A minibinder against a Cro/Cl family transcriptional regulator

The starting design was a helical minibinder of 94 residues that rested its third and fourth helices against the target, a Cro/Cl family transcriptional regulator. No measurements enter this account, and every structure and outcome was computed.

Target sequence: MNEPITKAMAKKALGFSQDTQLASFFGTSKQAVGRWPEDDPLPDGRQWQARALRPDLFGDSRQLPANDEPATGAAA

Starting design: SEEEAEKLLKKVKKEAKKVIKHVPKKIKKLIKKYPRLLAKNPRYFMKLMRIILREKRKLERAIDKGKSEEEIEEKKMDLKSLLKAFIIILKRNQ

The predicted pose of the binder on its target:
Amino acid sequence: MNEPITKAMAKKALGFSQDTQLASFFGTSKQAVGRWPEDDPLPDGRQWQARALRPDLFGDSRQLPANDEPATGAAA
Amino acid sequence: SEEEAEKLLKKVKKEAKKVIKHVPKKIKKLIKKYPRLLAKNPRYFMKLMRIILREKRKLERAIDKGKSEEEIEEKKMDLKSLLKAFIIILKRNQ
């Protein structure tokens, strides 16, 4: 679950075939979604949004390994 | 150590309160209505708040620079959609 979420990955996980479906999921325009490359990571906020809305599909953002570094204990 | 973890938690909560002072009134109301995420997981709360504030600043800059109405509306949609997700997370952690 530490892997970046690409547009293609999000479509596959949600069962979508069209950018318009993905735009409805994110609450943005199809033009904005259309500008995202299929195989590149989504914008950071959209990856987070996907994990927040569907942790069952994308993994819970609170549990991401990138946040597992001893930052909580780093003040130690 | 429990002392070091507690000190870090206090620092993060203090930073969160500073950030909350500068958010719009509607967001302040949401945070007060659903306080448990900030109390229990202030680091995660801060991550969410910084994302929201970044998108708000993008909208403000677009307005200040006189961007097209279409571009401004798109940024309003972006901010609104992330706020809706933020509300879901706030409620989920009660």

Binder helix 4 supplied most of the interface. At its polar end, E74 hydrogen-bonded to target S29 and formed a salt bridge with target R35, M77 lay against target T28, and D78 linked target T28 and R46. S81 sat against target G27, hydrogen-bonding to the target's F26 backbone and R46. Further along, L82, A85 and I89 covered the target helix bearing G45, W48, Q49 and A52, and R92 bonded to the backbone of target A52. From binder helix 3, L48 and I51 leaned on target W48, while Y44 hydrogen-bonded to target S61.

The first candidate carried R43K and Y44K, and its predicted interface was weaker than that of the start, which remained the working design. Binder position 43 had no stable contact in either form. At 44, lysine gave up the tyrosine's packing and hydrogen bond with target S61 for a salt bridge with target D60, perhaps a poor exchange for a ring, although the mutations were not separated.

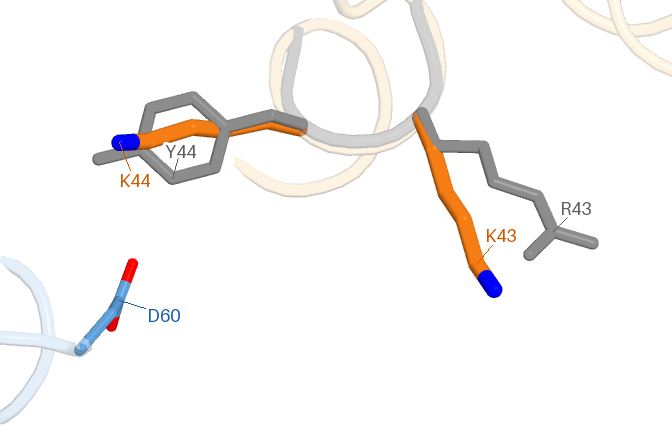
Y44K and R43K near target D60, with the old binder laid onto the new pose, old side chains in gray, new ones in orange and target residues in blue. Throughout, dashed lines are the polar contacts of just the one model drawn; a bond that most other predictions lack is treated as absent in the text.

The candidate with E74D and M77R was predicted to lower affinity. It could not be placed reliably on the target, so its contacts are unknown. Aspartate has less reach toward target S29 and R35 than glutamate, and arginine adds positive charge near an arginine-bearing surface, so either could have contributed.

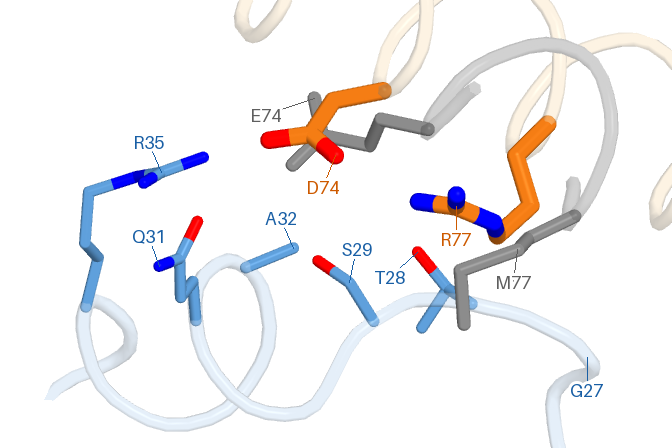
M77R and E74D with target T28, S29, A32 and R35.

After I89V, modelled binding moved sharply upward, and this candidate became the working design. Isoleucine had touched target W48 and A52, whereas the smaller valine touched only W48, and binder Y44 gained a hydrogen bond to that tryptophan. Removing a methyl group may have let the helices settle more comfortably, though the contacts hardly explain so large an effect.

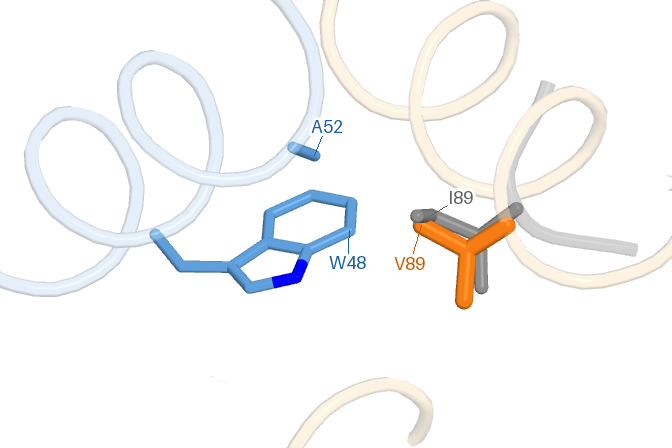
I89V with target W48 and A52.

For F45Y with L82Y, the computed verdict was neutral, and neither was kept. Binder position 45 stayed out of the interface. Leucine 82 had rested on target W48 and Q49, while tyrosine spread over target G45, R46 and W48 and hydrogen-bonded to R46. Other contacts came and went, with binder N93 reaching target R62 and binder Y44 losing its bond to target W48.

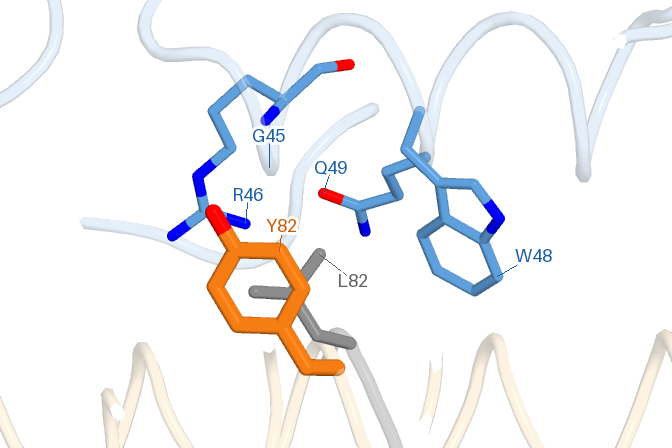
L82Y with target G45, R46, W48 and Q49.

Under Y44A, the predicted interface became weaker. The tyrosine had lain against target W48, S61 and R62, hydrogen-bonding to W48 and S61. Alanine touched only target Q63, and the binder shifted, suggesting that the large side chain helped to seat helix 3.

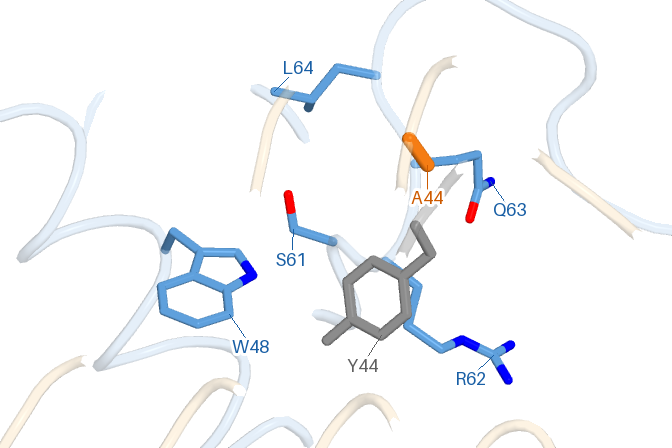
Y44A with target W48, S61, R62, Q63 and L64.

L82Y alone was predicted to lower affinity. Tyrosine exchanged the leucine's contacts with target W48 and Q49 for G45 and R46, including a hydrogen bond to the arginine. Meanwhile, binder L48 came away from target W48 and binder Y44 lost its bond to it, losses that may have outweighed the new interactions.

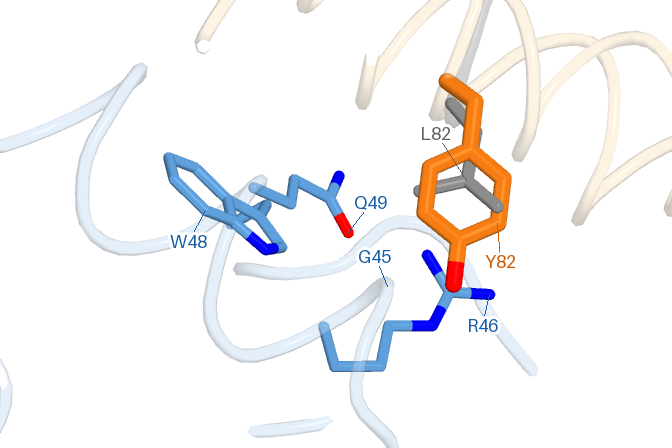
L82Y with target G45, R46, W48 and Q49.

With E74L and F86Q, modelled binding moved steeply downward. Leucine could not reproduce the glutamate's hydrogen bond to target S29 or salt bridge with target R35, and it only grazed that patch. Binder F86 had merely brushed target W48, and glutamine made no lasting contact. The lost polar interactions seemed the likelier cause, although replacing phenylalanine could also have disturbed the binder's own packing.

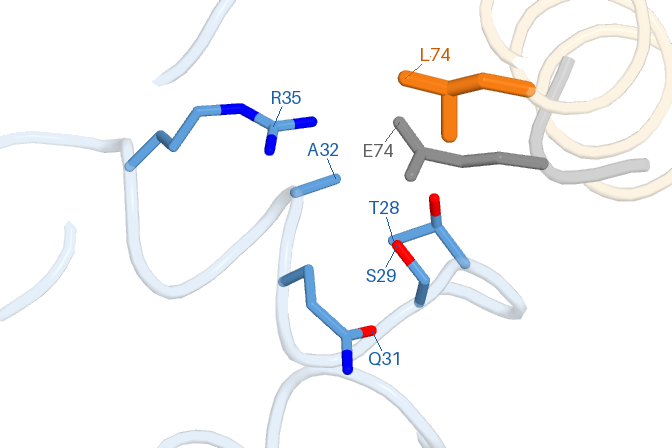
E74L with target T28, S29, A32 and R35.

The computed verdict on E71V was neutral, and the mutation was not retained. This position lay on binder helix 4, but neither glutamate nor valine engaged the target, which probably explains why removing the charge mattered little.

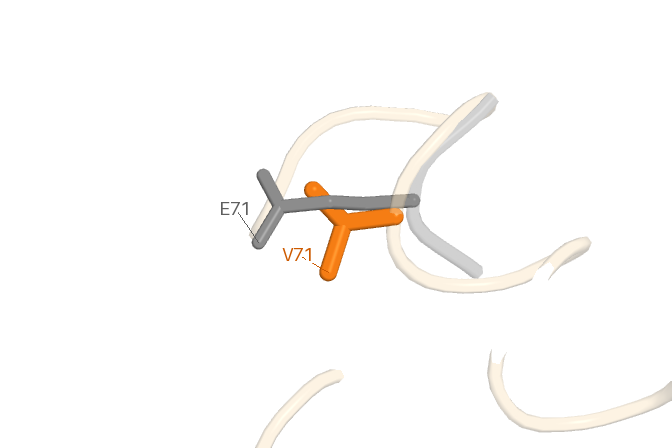
E71V, with no target residue near enough to be drawn.

Under L48G, the predicted interface was neither stronger nor weaker, and leucine stayed. Glycine lost nearly all of the leucine's contact with target W48. Binder L82 and A85 also left the tryptophan, but binder K47 moved onto it, and binder Y44 and A85 found target A52 and L53, respectively. This rearrangement may have compensated.

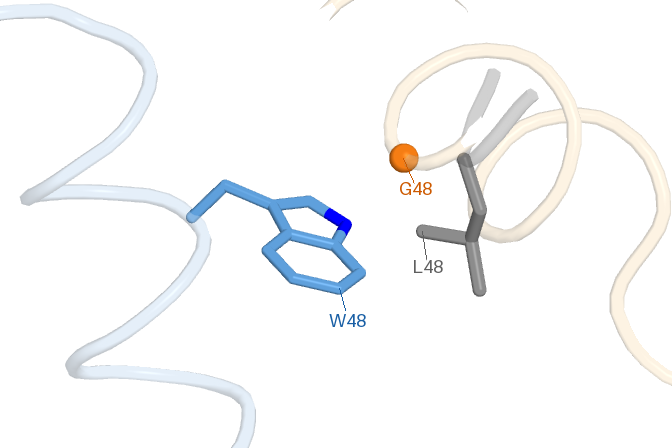
L48G with target W48.

The candidate combining V89A and R92Y was predicted to lower affinity greatly, and it had no dependable pose. Valine had covered target W48, and arginine had bonded to the backbone of target A52. Alanine offers less nonpolar surface and tyrosine lacks arginine's flexible hydrogen-bond donors, so either might have loosened this end of helix 4.

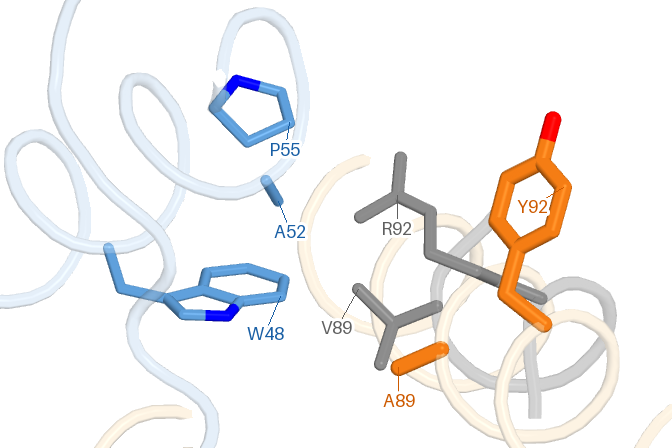
R92Y and V89A laid onto the earlier design's pose, with target W48, A52 and P55.

After L38F, modelled binding moved downward. Neither residue at this helix 2 position had a stable target contact. Binder V89 slid from target W48 to A52, and binder R92 and N93 reached target P55 and R62, respectively. These changes did not explain the decline, which may have arisen within the binder's fold.

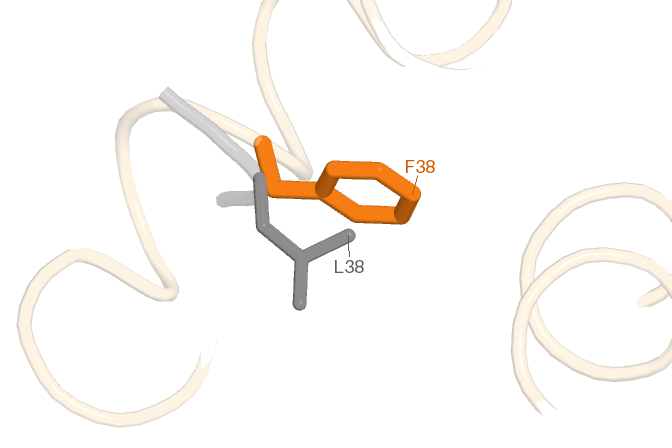
L38F, with no target residue near enough to be drawn.

For I27L, K76I and L82Y together, the computed verdict was a gain, and all three entered the working design. Binder positions 27, in helix 1, and 76, in helix 4, made no stable target contact before or after. Tyrosine 82 left target W48 and Q49 for G45 and R46, bonding to the arginine's backbone and side chain, while binder V89 moved from target W48 to A52. Because L82Y alone had been unfavorable, one or both companions presumably helped indirectly.

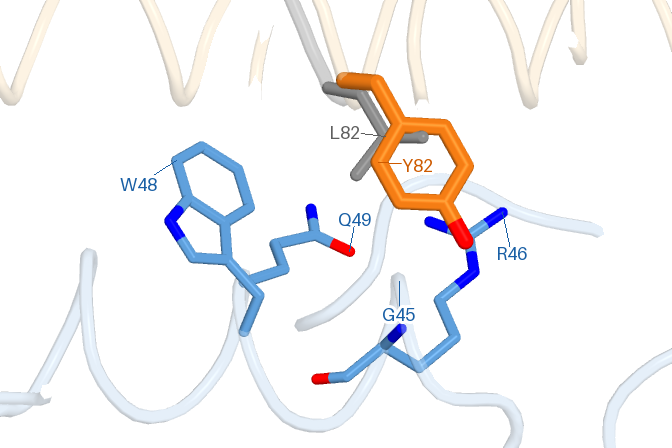
L82Y with target G45, R46, W48 and Q49.

Under R43N, I51V and S81N, the predicted interface became much weaker, and no reliable placement emerged. Binder R43 had been outside the interface, I51 had covered target G45 and W48, and S81 had linked the target's F26 backbone and R46. Asparagine may have crowded the serine's site, or valine may have fallen short of its partners.

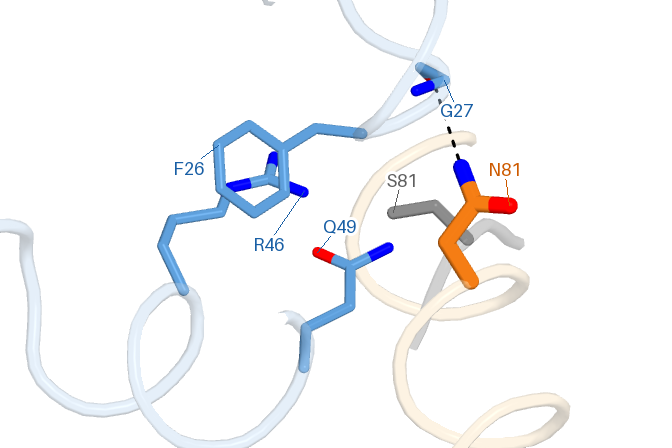
S81N with target F26, G27, R46 and Q49.

The candidate with R43Y, Y44W and Y82Q was predicted to lower affinity severely. The new tyrosine at 43 only skimmed target D68, and tryptophan 44 left target W48 for S61 and R62. Glutamine 82 hydrogen-bonded to the target's G45 backbone and Q49, but lost the ring's packing and bonds with target R46. The new polar contacts apparently did not replace what was lost at binder positions 44 and 82.

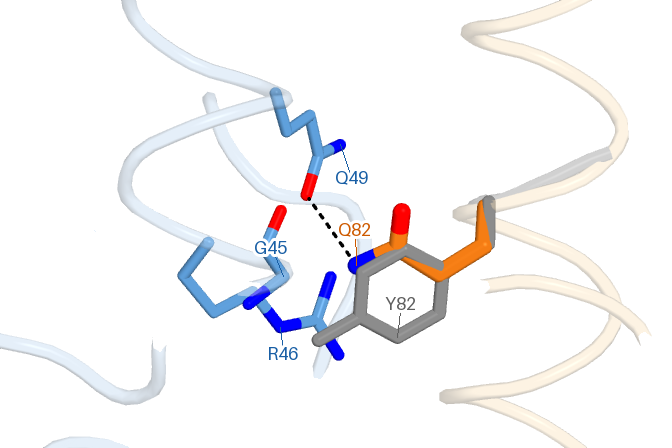
Y82Q with target G45, R46 and Q49.

With E74D and Y82I, modelled binding fell far below that of the working design. The shorter aspartate lost the salt bridge with target R35, and isoleucine touched target G45 and Q49 but no longer R46. The binder shifted, and its R54 lost a salt bridge with target D44. Both candidates containing E74D had now fared poorly, hinting that reach mattered as well as charge, though neither isolated it.

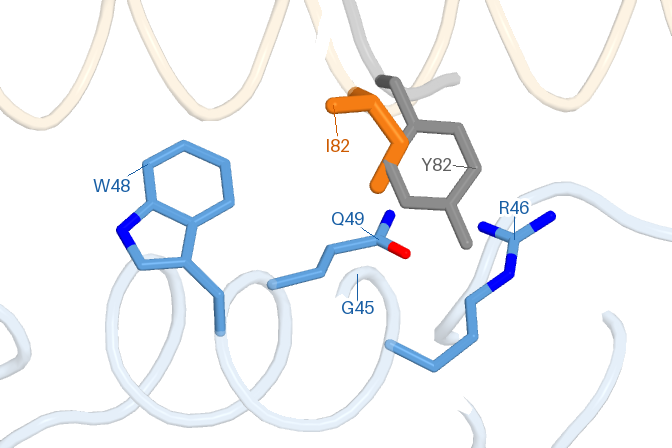
Y82I with target G45, R46, W48 and Q49.

The computed verdict on Y44E, S81P and R92G was a heavy loss, with no trustworthy pose. The mutations removed side chains that had engaged target W48, F26, R46 and A52. Proline and glycine also tend to destabilize helices, so helix 4 itself may have suffered.

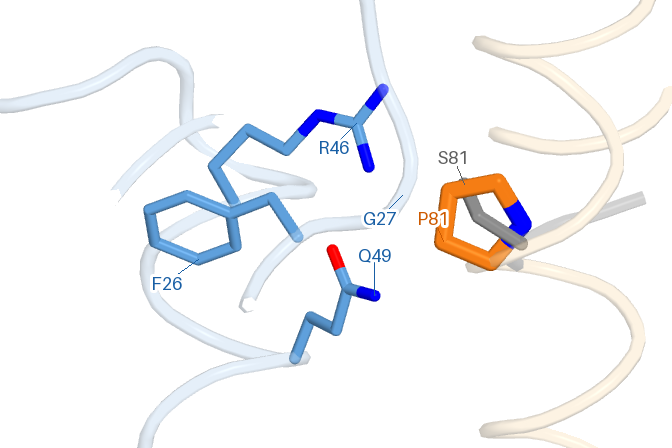
S81P laid onto the earlier design's pose, with target F26, G27, R46 and Q49.

Under S81H alone, the predicted interface became much weaker. Histidine still touched target G27 but lost the serine's hydrogen bonds to the target's F26 backbone and R46. The pose shifted, binder Y44 left target W48, and binder Y82 lost its bond to the backbone of target R46. This suggested a tight site suited to a small hydroxyl group, consistent with the asparagine and proline candidates.

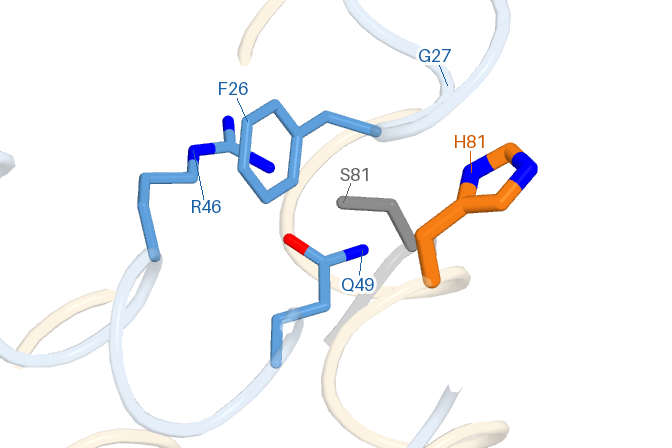
S81H with target F26, G27, R46 and Q49.

The candidate with V12A and Y82F was predicted to enhance affinity and became the working design. Binder position 12, in helix 1, had no stable target contact in either form. Phenylalanine gave up the tyrosine's hydrogen bonds but stayed on target G45 and R46 and added Q49, while binder K47 gained a salt bridge with target D44. The hydroxyl therefore appeared dispensable, although the gain could not be assigned to either mutation alone.

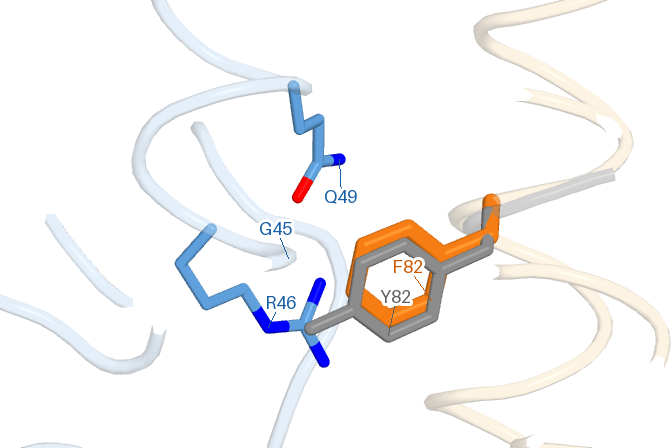
Y82F with target G45, R46 and Q49.

After E74N, V89A and N93K, modelled binding moved downward. Asparagine lost the salt bridge with target R35 and scarcely reached target S29, alanine kept only a glancing contact with target A52, and lysine lost the hydrogen bond that binder N93 had made to target R62. New contacts elsewhere, such as binder M77 with target G27, apparently did not offset losses at both ends of helix 4.

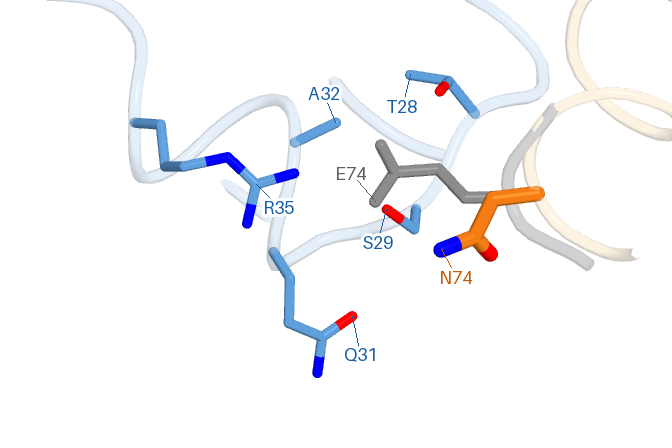
E74N with target T28, S29, A32 and R35.

The best design overall carried V12A, I27L, K76I, L82F and I89V relative to the start. It was predicted to bind far better than the starting design, and its interface was modelled with confidence.

Final design: SEEEAEKLLKKAKKEAKKVIKHVPKKLKKLIKKYPRLLAKNPRYFMKLMRIILREKRKLERAIDKGKSEEEIEEKIMDLKSFLKAFIIVLKRNQ

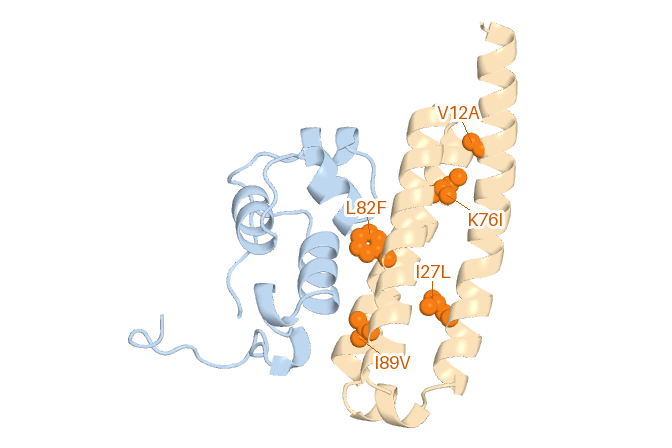
The final complex, with the target in pale blue, the binder in pale orange and side chains that differ from the start as orange spheres.

For this target, the predictions favored a binder whose helix 4 combined polar anchors with closely fitted nonpolar packing. The clearest single-mutation evidence supported a small serine at 81, bonded to target F26 and R46, valine over isoleucine at 89, near target W48 and A52, and tyrosine over alanine at 44 on helix 3. Combined mutations pointed to glutamate at 74, long enough to reach target R35, and arginine at 92, bonded to the target backbone. Phenylalanine at 82 lay over target G45, R46 and Q49 in the best design, although the value of a ring there depended on the accompanying mutations. Binder D78 also paired with target R46 but was never varied.

The predictions argued against bulk or proline at 81 and against stripping the ring from 44. Less directly, they disfavored shortening or neutralizing 74, placing glutamine or isoleucine at 82, trimming 89 to alanine and replacing the arginine at 92. Binder positions 48 and 71 tolerated the substitutions tried, whereas phenylalanine at 38 was disfavored despite lying outside the interface.